User: The target is a bacterial YjzC family protein: MPVFQKEKTMASKPVFRPGQEAPRSGQWEQIGPRGGRTGNERTVTRGEPLPPTPRPGMGYILVDPTKHGGRSK

The starting nanobody, numbered sequentially along its chain, is: QVQLVESGGGLVQPGGRLRLSCAASGFSDSYVFFQWYRQSPGTERELVAAINSNGRVIDYGDSVKGRFTISRDNAKTTVYLEMNSLKPEDTATYYCSALDSRPQYWGRGTQVTVSS

Predicted starting complex, target first:
């Protein structure tokens, strides 16, 4: 049986894959195949599928809305 | 059973034009994206273009914007990549790909070589 070590095996934030529906609206950061932060963000609306990534095997994490405070600061 | 078959690759001079086709079969209506990716020796596979199931273009790779156009023929389930103003840096194997909610499917690739 394949054991999907969900994208959650990295850090404290769950990792989503392209094509999965975003459970929350917000800024979604693309992360590398080994979990490296890229800083590249896409705006995705709740319920919309996360878009294809620049490289295969990349994922997405939701940028914490409190960290979005940079838009107002 | 999902199948993706690319065609249209070949040798072309810099500044030239080429059109790739991807014949897709076996897909359910649940897929969300078709894509072209490419890979040169010694590099990572990179996104070239993406189009969703209703024909809306989602994305182009930064290096190809304005030069390449992705499209699809819904009647024939064929996805195209029209490549204009080709450069030696575009030399790569081009892969058709389809993303259905979970698995990503890949074709075998077609070679594009841009050289004098």
């Amino acid at each position: 049986m394949p054991v999907f070590q969900k994208e959650k095996t990295m850090a404290s934030k769950p990792v989503f894959r392209p094509g999965q529906e975003a459970p929350r609206s917000g800024q979604w950061e693309q992360i590398g195949p080994r979990g490296g932060r890229t800083g590249n963000e896409r705006t995705v609306t709740r319920g919309e599928p996360l878009p294809p990534t620049p490289r295969p095997g990349m994922g997405y994490i939701l940028v914490d809305p409190t960290k979005h405070g940079g838009r107002s600061k | 059973q999902v199948q993706l078959v690319e065609s249209g690759g070949g040798l072309v001079q810099p500044g030239g034009r080429l059109r790739l086709s991807c014949a897709a079969s076996g897909f359910s209506d649940s897929y969300v994206f078709f894509q072209w990716y490419r890979q040169s020796p010694g590099t990572e596979r990179e996104l070239v273009a993406a189009i969703n199931s209703n024909g809306r273009v989602i994305d182009y790779g930064d290096s190809v914007k304005g030069r390449f156009t992705i499209s699809r023929d819904n009647a024939k389930t064929t996805v195209y990549l029209e490549m204009n103003s080709l450069k030696p840096e575009d030399t790569a194997t081009y892969y058709c790909s389809a993303l259905d909610s979970r698995p990503q499917y890949w074709g075998r690739g077609t070679q594009v070589t841009v050289s004098s």

Model: All structures and outcomes here are computed predictions rather than measurements, so real binding may differ.

User: In CDR1, the binder's Phe33 rests against target Gly19, Pro49, Leu50, Pro51 and Pro52. In what direction, if any, would Phe33 to His move binding?

Model: Sharply downward, by prediction. The mutant has no reliable docked position, so its contacts are unknown. A smaller, more polar ring probably suits this nonpolar, proline-rich patch poorly. The starting design remains the incumbent.

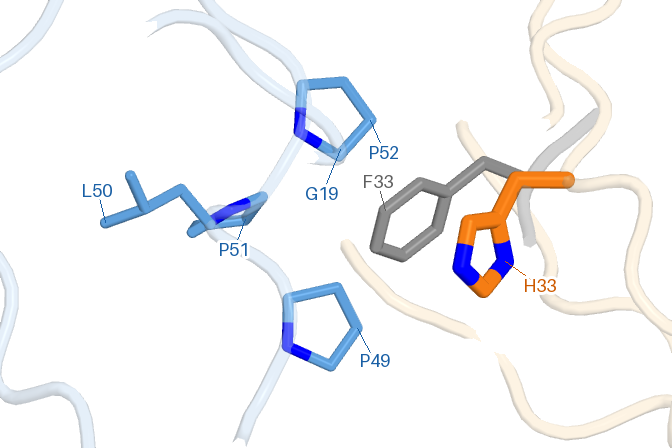
Phe33 to His is overlaid on the earlier pose, with the old side chain gray, the new one orange, and target Gly19 and Pro49 through Pro52 blue. In every panel, a dashed line is a polar contact in that particular model; the discussion ignores those that don't recur across predictions.

User: Arg102 in CDR3 only grazes target Arg17. Would Arg102 to Lys disrupt binding?

Model: No, predicted binding looks undisturbed. Lysine keeps the positive charge and makes no lasting target contact, suggesting a peripheral position. The mutation is not kept.

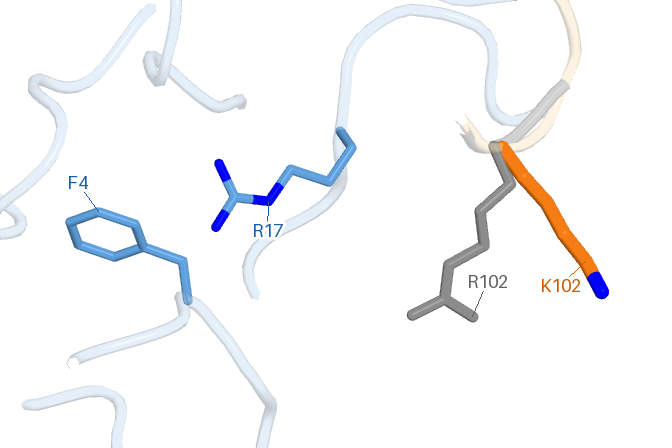
Arg102 to Lys is shown with target Phe4 and Arg17.

User: I'm thinking about Gln35 to Arg in CDR1, where the glutamine lies against target Pro52. Worth it?

Model: Probably not; binding is predicted to fall steeply. No dependable pose emerges. A long, charged side chain may be hard to accommodate against proline's nonpolar ring.

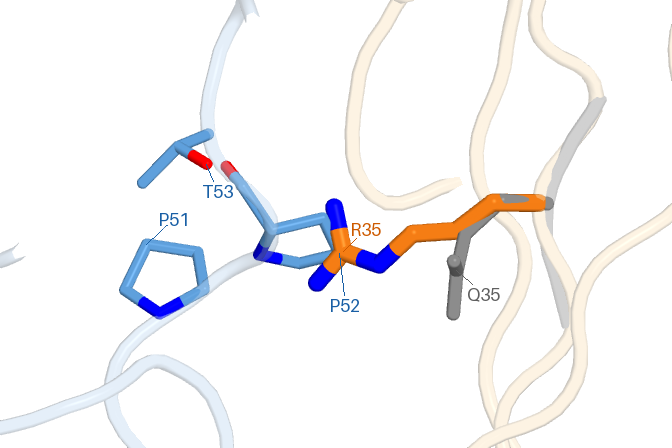
Gln35 to Arg is overlaid on the earlier pose beside target Pro51, Pro52 and Thr53.

User: The binder's Phe33 covers the proline patch, and its Ala50 in CDR2 touches target Pro52. Is binding enhanced by Phe33 to Arg with Ala50 to Val?

Model: No, it is predicted to be greatly diminished, and the placement is uncertain. Arginine may bury a charge and valine may crowd target Pro52, but their effects cannot be separated.

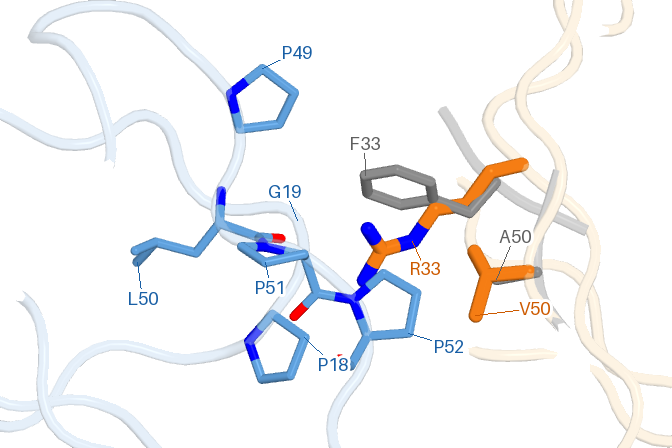
Phe33 to Arg and Ala50 to Val are overlaid near target Pro18, Gly19 and Pro49 through Pro52.

User: Take Phe33 to Tyr on that same patch, plus Arg102 to Lys beside target Arg17. Is the effect on affinity positive, negative or null?

Model: Strongly negative in the model, with no trustworthy pose. Since the lysine alone is neutral, suspicion falls on tyrosine, whose added hydroxyl may lack room or a hydrogen-bond partner.

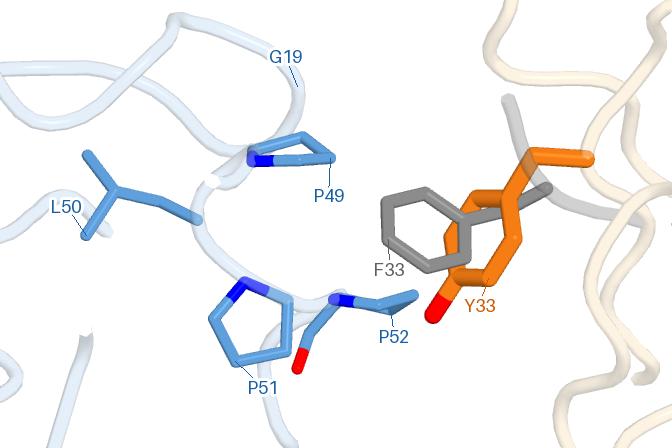
Phe33 to Tyr is overlaid near target Gly19 and Pro49 through Pro52.

User: Which way, if any, would Phe33 to Gly move binding, given the ring's contacts with the target's prolines?

Model: Far downward, by prediction. The binder finds no convincing position, probably because glycine has no side chain to cover the patch and also loosens the backbone.

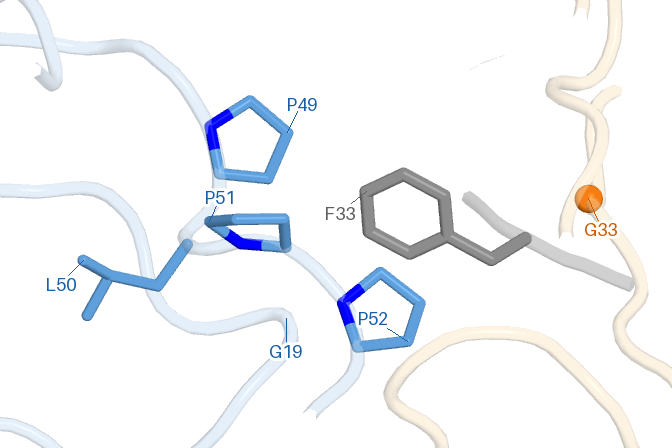
Phe33 to Gly is overlaid beside target Gly19 and Pro49 through Pro52.

User: Ser101 in CDR3 brushes target Gly19 and Gln20. Would Ser101 to Thr disrupt binding?

Model: Yes, binding is expected to weaken, and the pose becomes uncertain. Such light contacts don't explain the loss, though threonine's branching might alter the loop's shape.

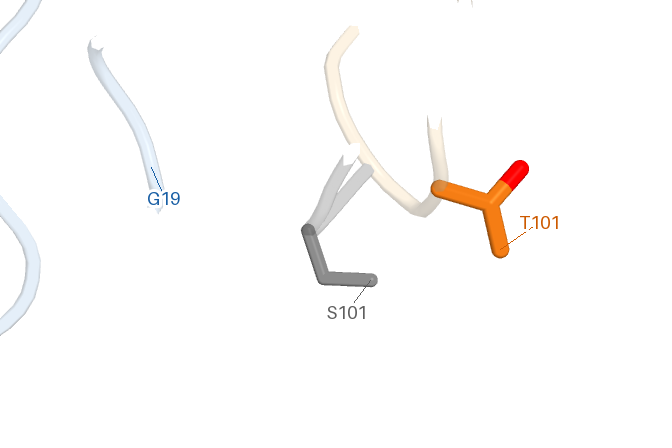
Ser101 to Thr is overlaid beside target Gly19.

User: What about Ser101 to Ala, at that same light contact? Worth it?

Model: Not for binding; essentially no change is expected, so the incumbent stays. Alanine still skims target Gly19. The serine hydroxyl seems dispensable, which suggests that threonine's trouble is its shape.

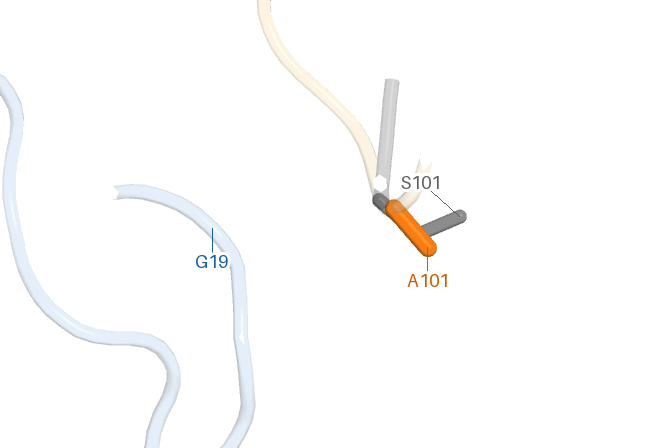
Ser101 to Ala is shown with target Gly19.

User: Back on the target's proline patch, is the effect of the binder mutation Phe33 to Val positive, negative or null?

Model: Negative, with a large predicted loss and no contacts that can be trusted. Valine is nonpolar, but probably too short to span the surface that the ring covers.

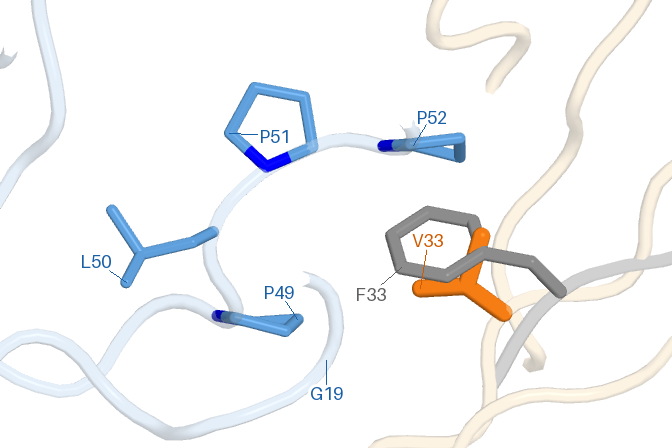
Phe33 to Val is shown with target Gly19 and Pro49 through Pro52.

User: Leu99 in CDR3 sits against target Pro18 and Gly19, adjoining the patch under the binder's Phe33. Is binding enhanced by Phe33 to Tyr with Leu99 to Tyr?

Model: No, modelled binding is diminished, and the docking is unresolved. The drop is milder than for the other Tyr33 mutant, so Tyr99 might compensate partly, but neither mutation is isolated.

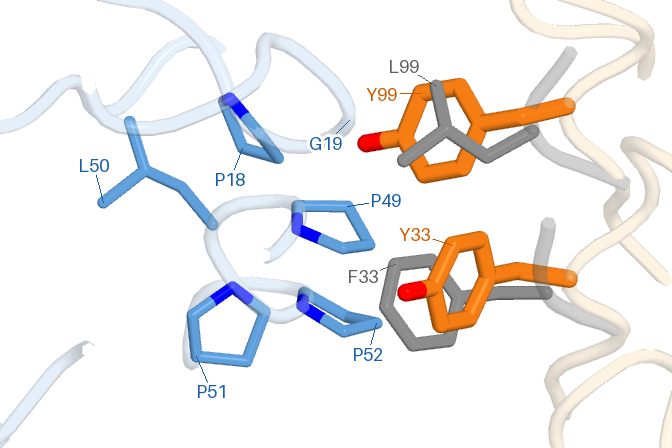
Phe33 to Tyr and Leu99 to Tyr are overlaid near target Pro18, Gly19 and Pro49 through Pro52.

User: In what direction would Phe33 to Leu, against those same target prolines, move binding?

Model: Steeply downward in the prediction, without a settled pose. Even a sizeable hydrophobic replacement falls short, suggesting that the prolines favor a flat aromatic face.

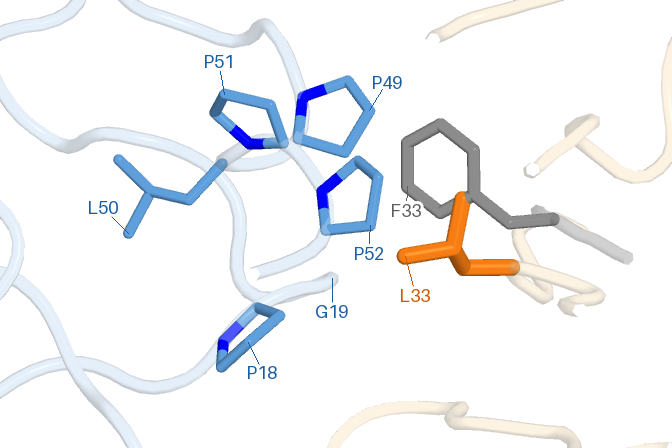
Phe33 to Leu is shown with target Pro18, Gly19 and Pro49 through Pro52.

User: Ile58 in CDR2 makes only glancing contact with target Arg42, Pro51 and Pro52. Would Ile58 to Thr disrupt binding?

Model: Yes, severe disruption is predicted, and no reliable complex emerges. Those faint contacts don't account for it. Isoleucine may support the local fold, positioning the binder's Asp59 for its salt bridge with target Arg42.

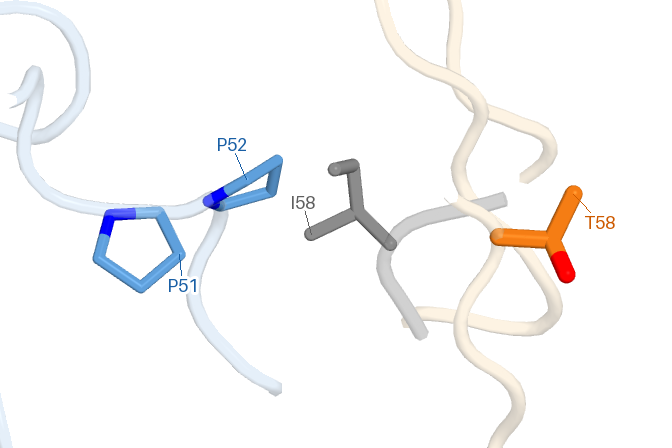
Ile58 to Thr is overlaid beside target Pro51 and Pro52.

User: I'm considering Phe33 to His on the proline patch, with Leu99 to Glu over target Pro18 and Gly19. Worth it?

Model: Probably not; predicted binding falls heavily, leaving the pose in doubt. Histidine alone already gives a large loss, so glutamate's share is unknown.

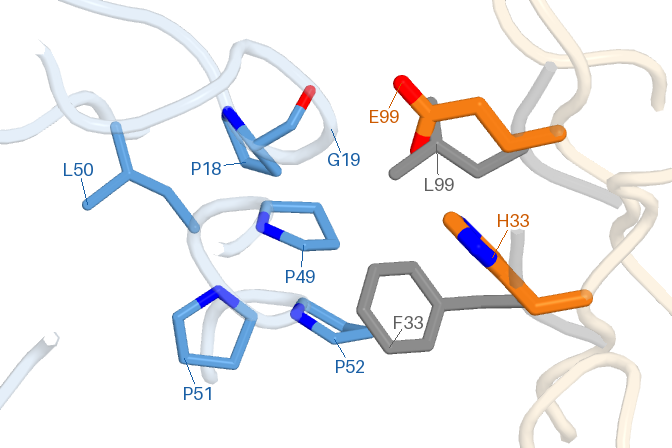
Phe33 to His and Leu99 to Glu are overlaid near target Pro18, Gly19 and Pro49 through Pro52.

User: The binder's Gln35 touches target Pro52. Is the effect of Gln35 to Val positive, negative or null?

Model: Positive, by prediction, and this mutant becomes the incumbent. Valine keeps the contact with target Pro52. A compact, nonpolar side chain probably fits that ring better than polar glutamine or long, charged arginine.

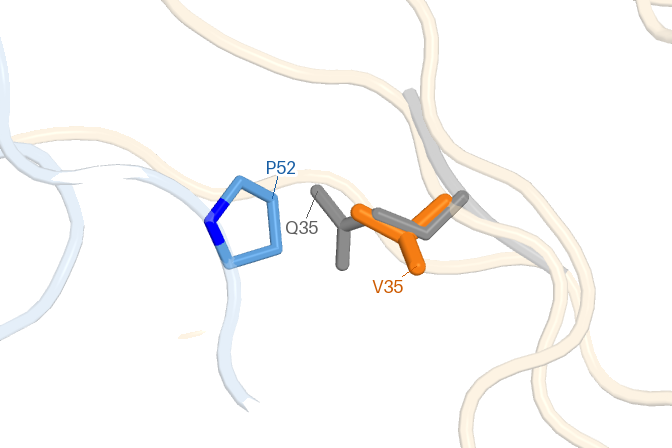
Gln35 to Val is shown with target Pro52.

User: With Val35 in the binder and Phe33 still on the proline patch, is binding enhanced by Phe33 to Leu?

Model: No, computed binding is again greatly diminished, with no credible pose. Val35 apparently cannot make up for losing the aromatic ring, so Phe33 stays.

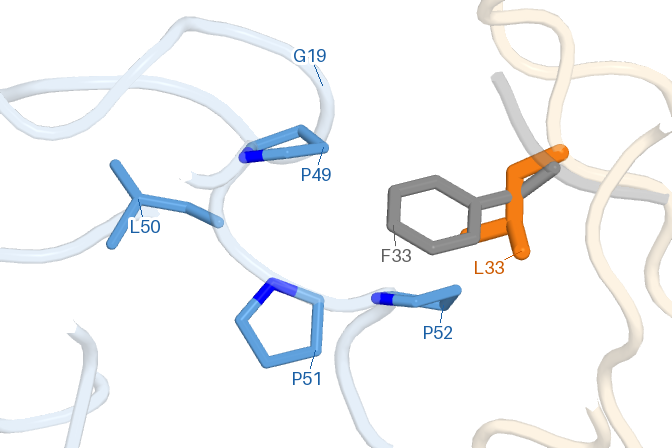
Phe33 to Leu is overlaid near target Gly19 and Pro49 through Pro52.

User: Tyr31 in CDR1 has no consistent target contact. Which way, if any, would Tyr31 to Arg move binding?

Model: Upward in the model, so Arg31 joins Val35 in the incumbent. The arginine lies against target Glu21 and forms a salt bridge with it. That charge pairing probably outweighs a contact lost between the binder's Val32 and target Pro49.

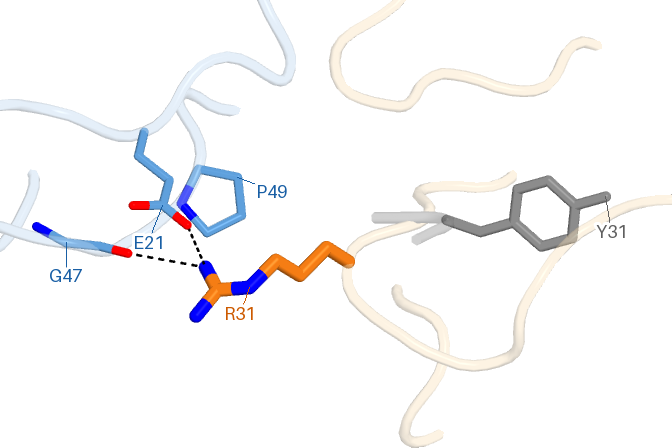
Tyr31 to Arg is shown with target Glu21, Gly47 and Pro49, with the old binder overlaid on the new pose.

User: Val32 in CDR1 now has no stable target contact, and Asp100 in CDR3 grazes target Pro18 and Gly19. Would Val32 to Thr with Asp100 to Thr disrupt binding?

Model: No, the pair enhances predicted binding, and both are carried forward. Thr32 has no stable contact either, and Thr100 grazes the same residues, so the contacts don't explain the gain. Neither mutation can be credited alone.

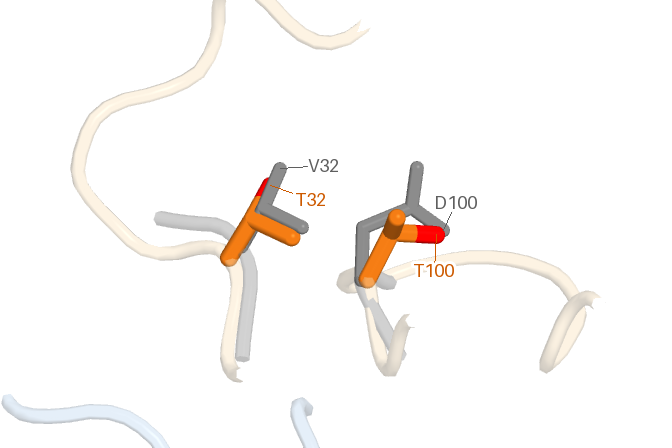
Val32 to Thr and Asp100 to Thr are shown, with no target residue close enough to draw.

User: Pro103 in CDR3 makes no persistent target contact. Is Pro103 to Arg worth it?

Model: Probably, yes. A gain in binding is predicted, and the mutation is kept. Arginine makes no persistent contact either, so the cause is unclear; replacing rigid proline might let the loop settle differently.

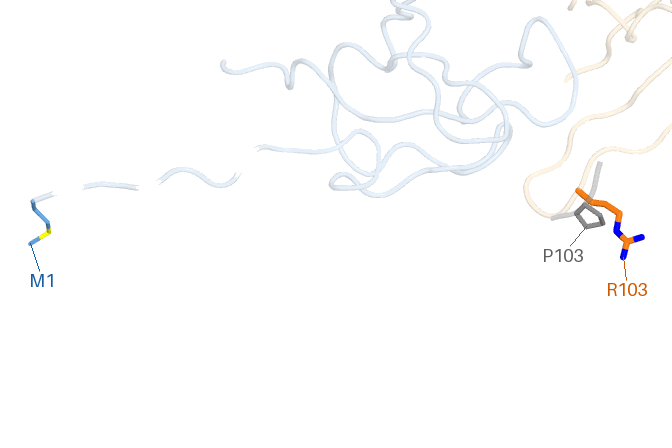
Pro103 to Arg is shown with target Met1.

User: Which design is best overall?

Model: The incumbent, which is predicted to bind far better than the start and has a confidently modelled interface. It carries Tyr31 to Arg, Val32 to Thr, Gln35 to Val, Asp100 to Thr and Pro103 to Arg.

Its sequence is: QVQLVESGGGLVQPGGRLRLSCAASGFSDSRTFFVWYRQSPGTERELVAAINSNGRVIDYGDSVKGRFTISRDNAKTTVYLEMNSLKPEDTATYYCSALTSRRQYWGRGTQVTVSS

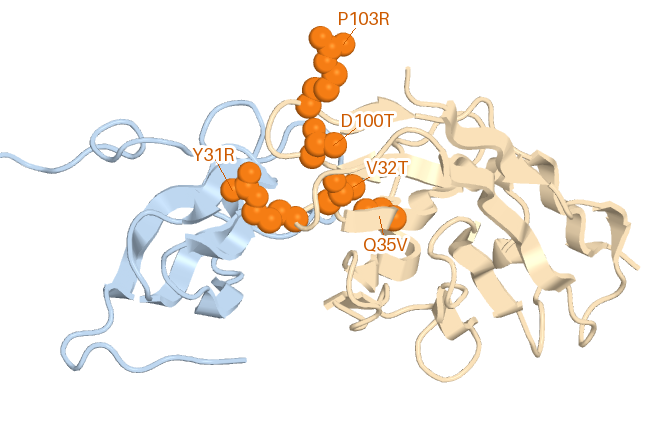
The whole final complex shows the target in pale blue and the binder in pale orange, with side chains that differ from the start as orange spheres.

User: What does this target want from a binder?

Model: The predictions favor nonpolar cover for its prolines. That means phenylalanine at binder position 33, across target Pro49 through Pro52, and a compact hydrophobic residue such as valine at 35. The binder's Leu99 extends the cover over target Pro18, Gly19 and Pro52.

The framework contributes too, though no mutant tests it. Its Tyr37 and Leu47 hydrogen-bond to the backbone of target Thr53 and Pro54, respectively, while its Tyr37, Arg45 and Trp106 meet target Pro56.

Around this core, the predictions favor complementary charges: binder Arg31 with target Glu21, binder Glu44 with target Arg55, and binder Asp59 with target Arg42. They also favor keeping the binder's Ile58, whose final contact is a backbone hydrogen bond with target Arg42. The binder's Thr32 and Thr100 together, and its Arg103, help for reasons that remain unclear.

In the binder, the predictions argue against replacing Phe33, even with a similar residue, against arginine at 35, and against threonine at 58 or 101.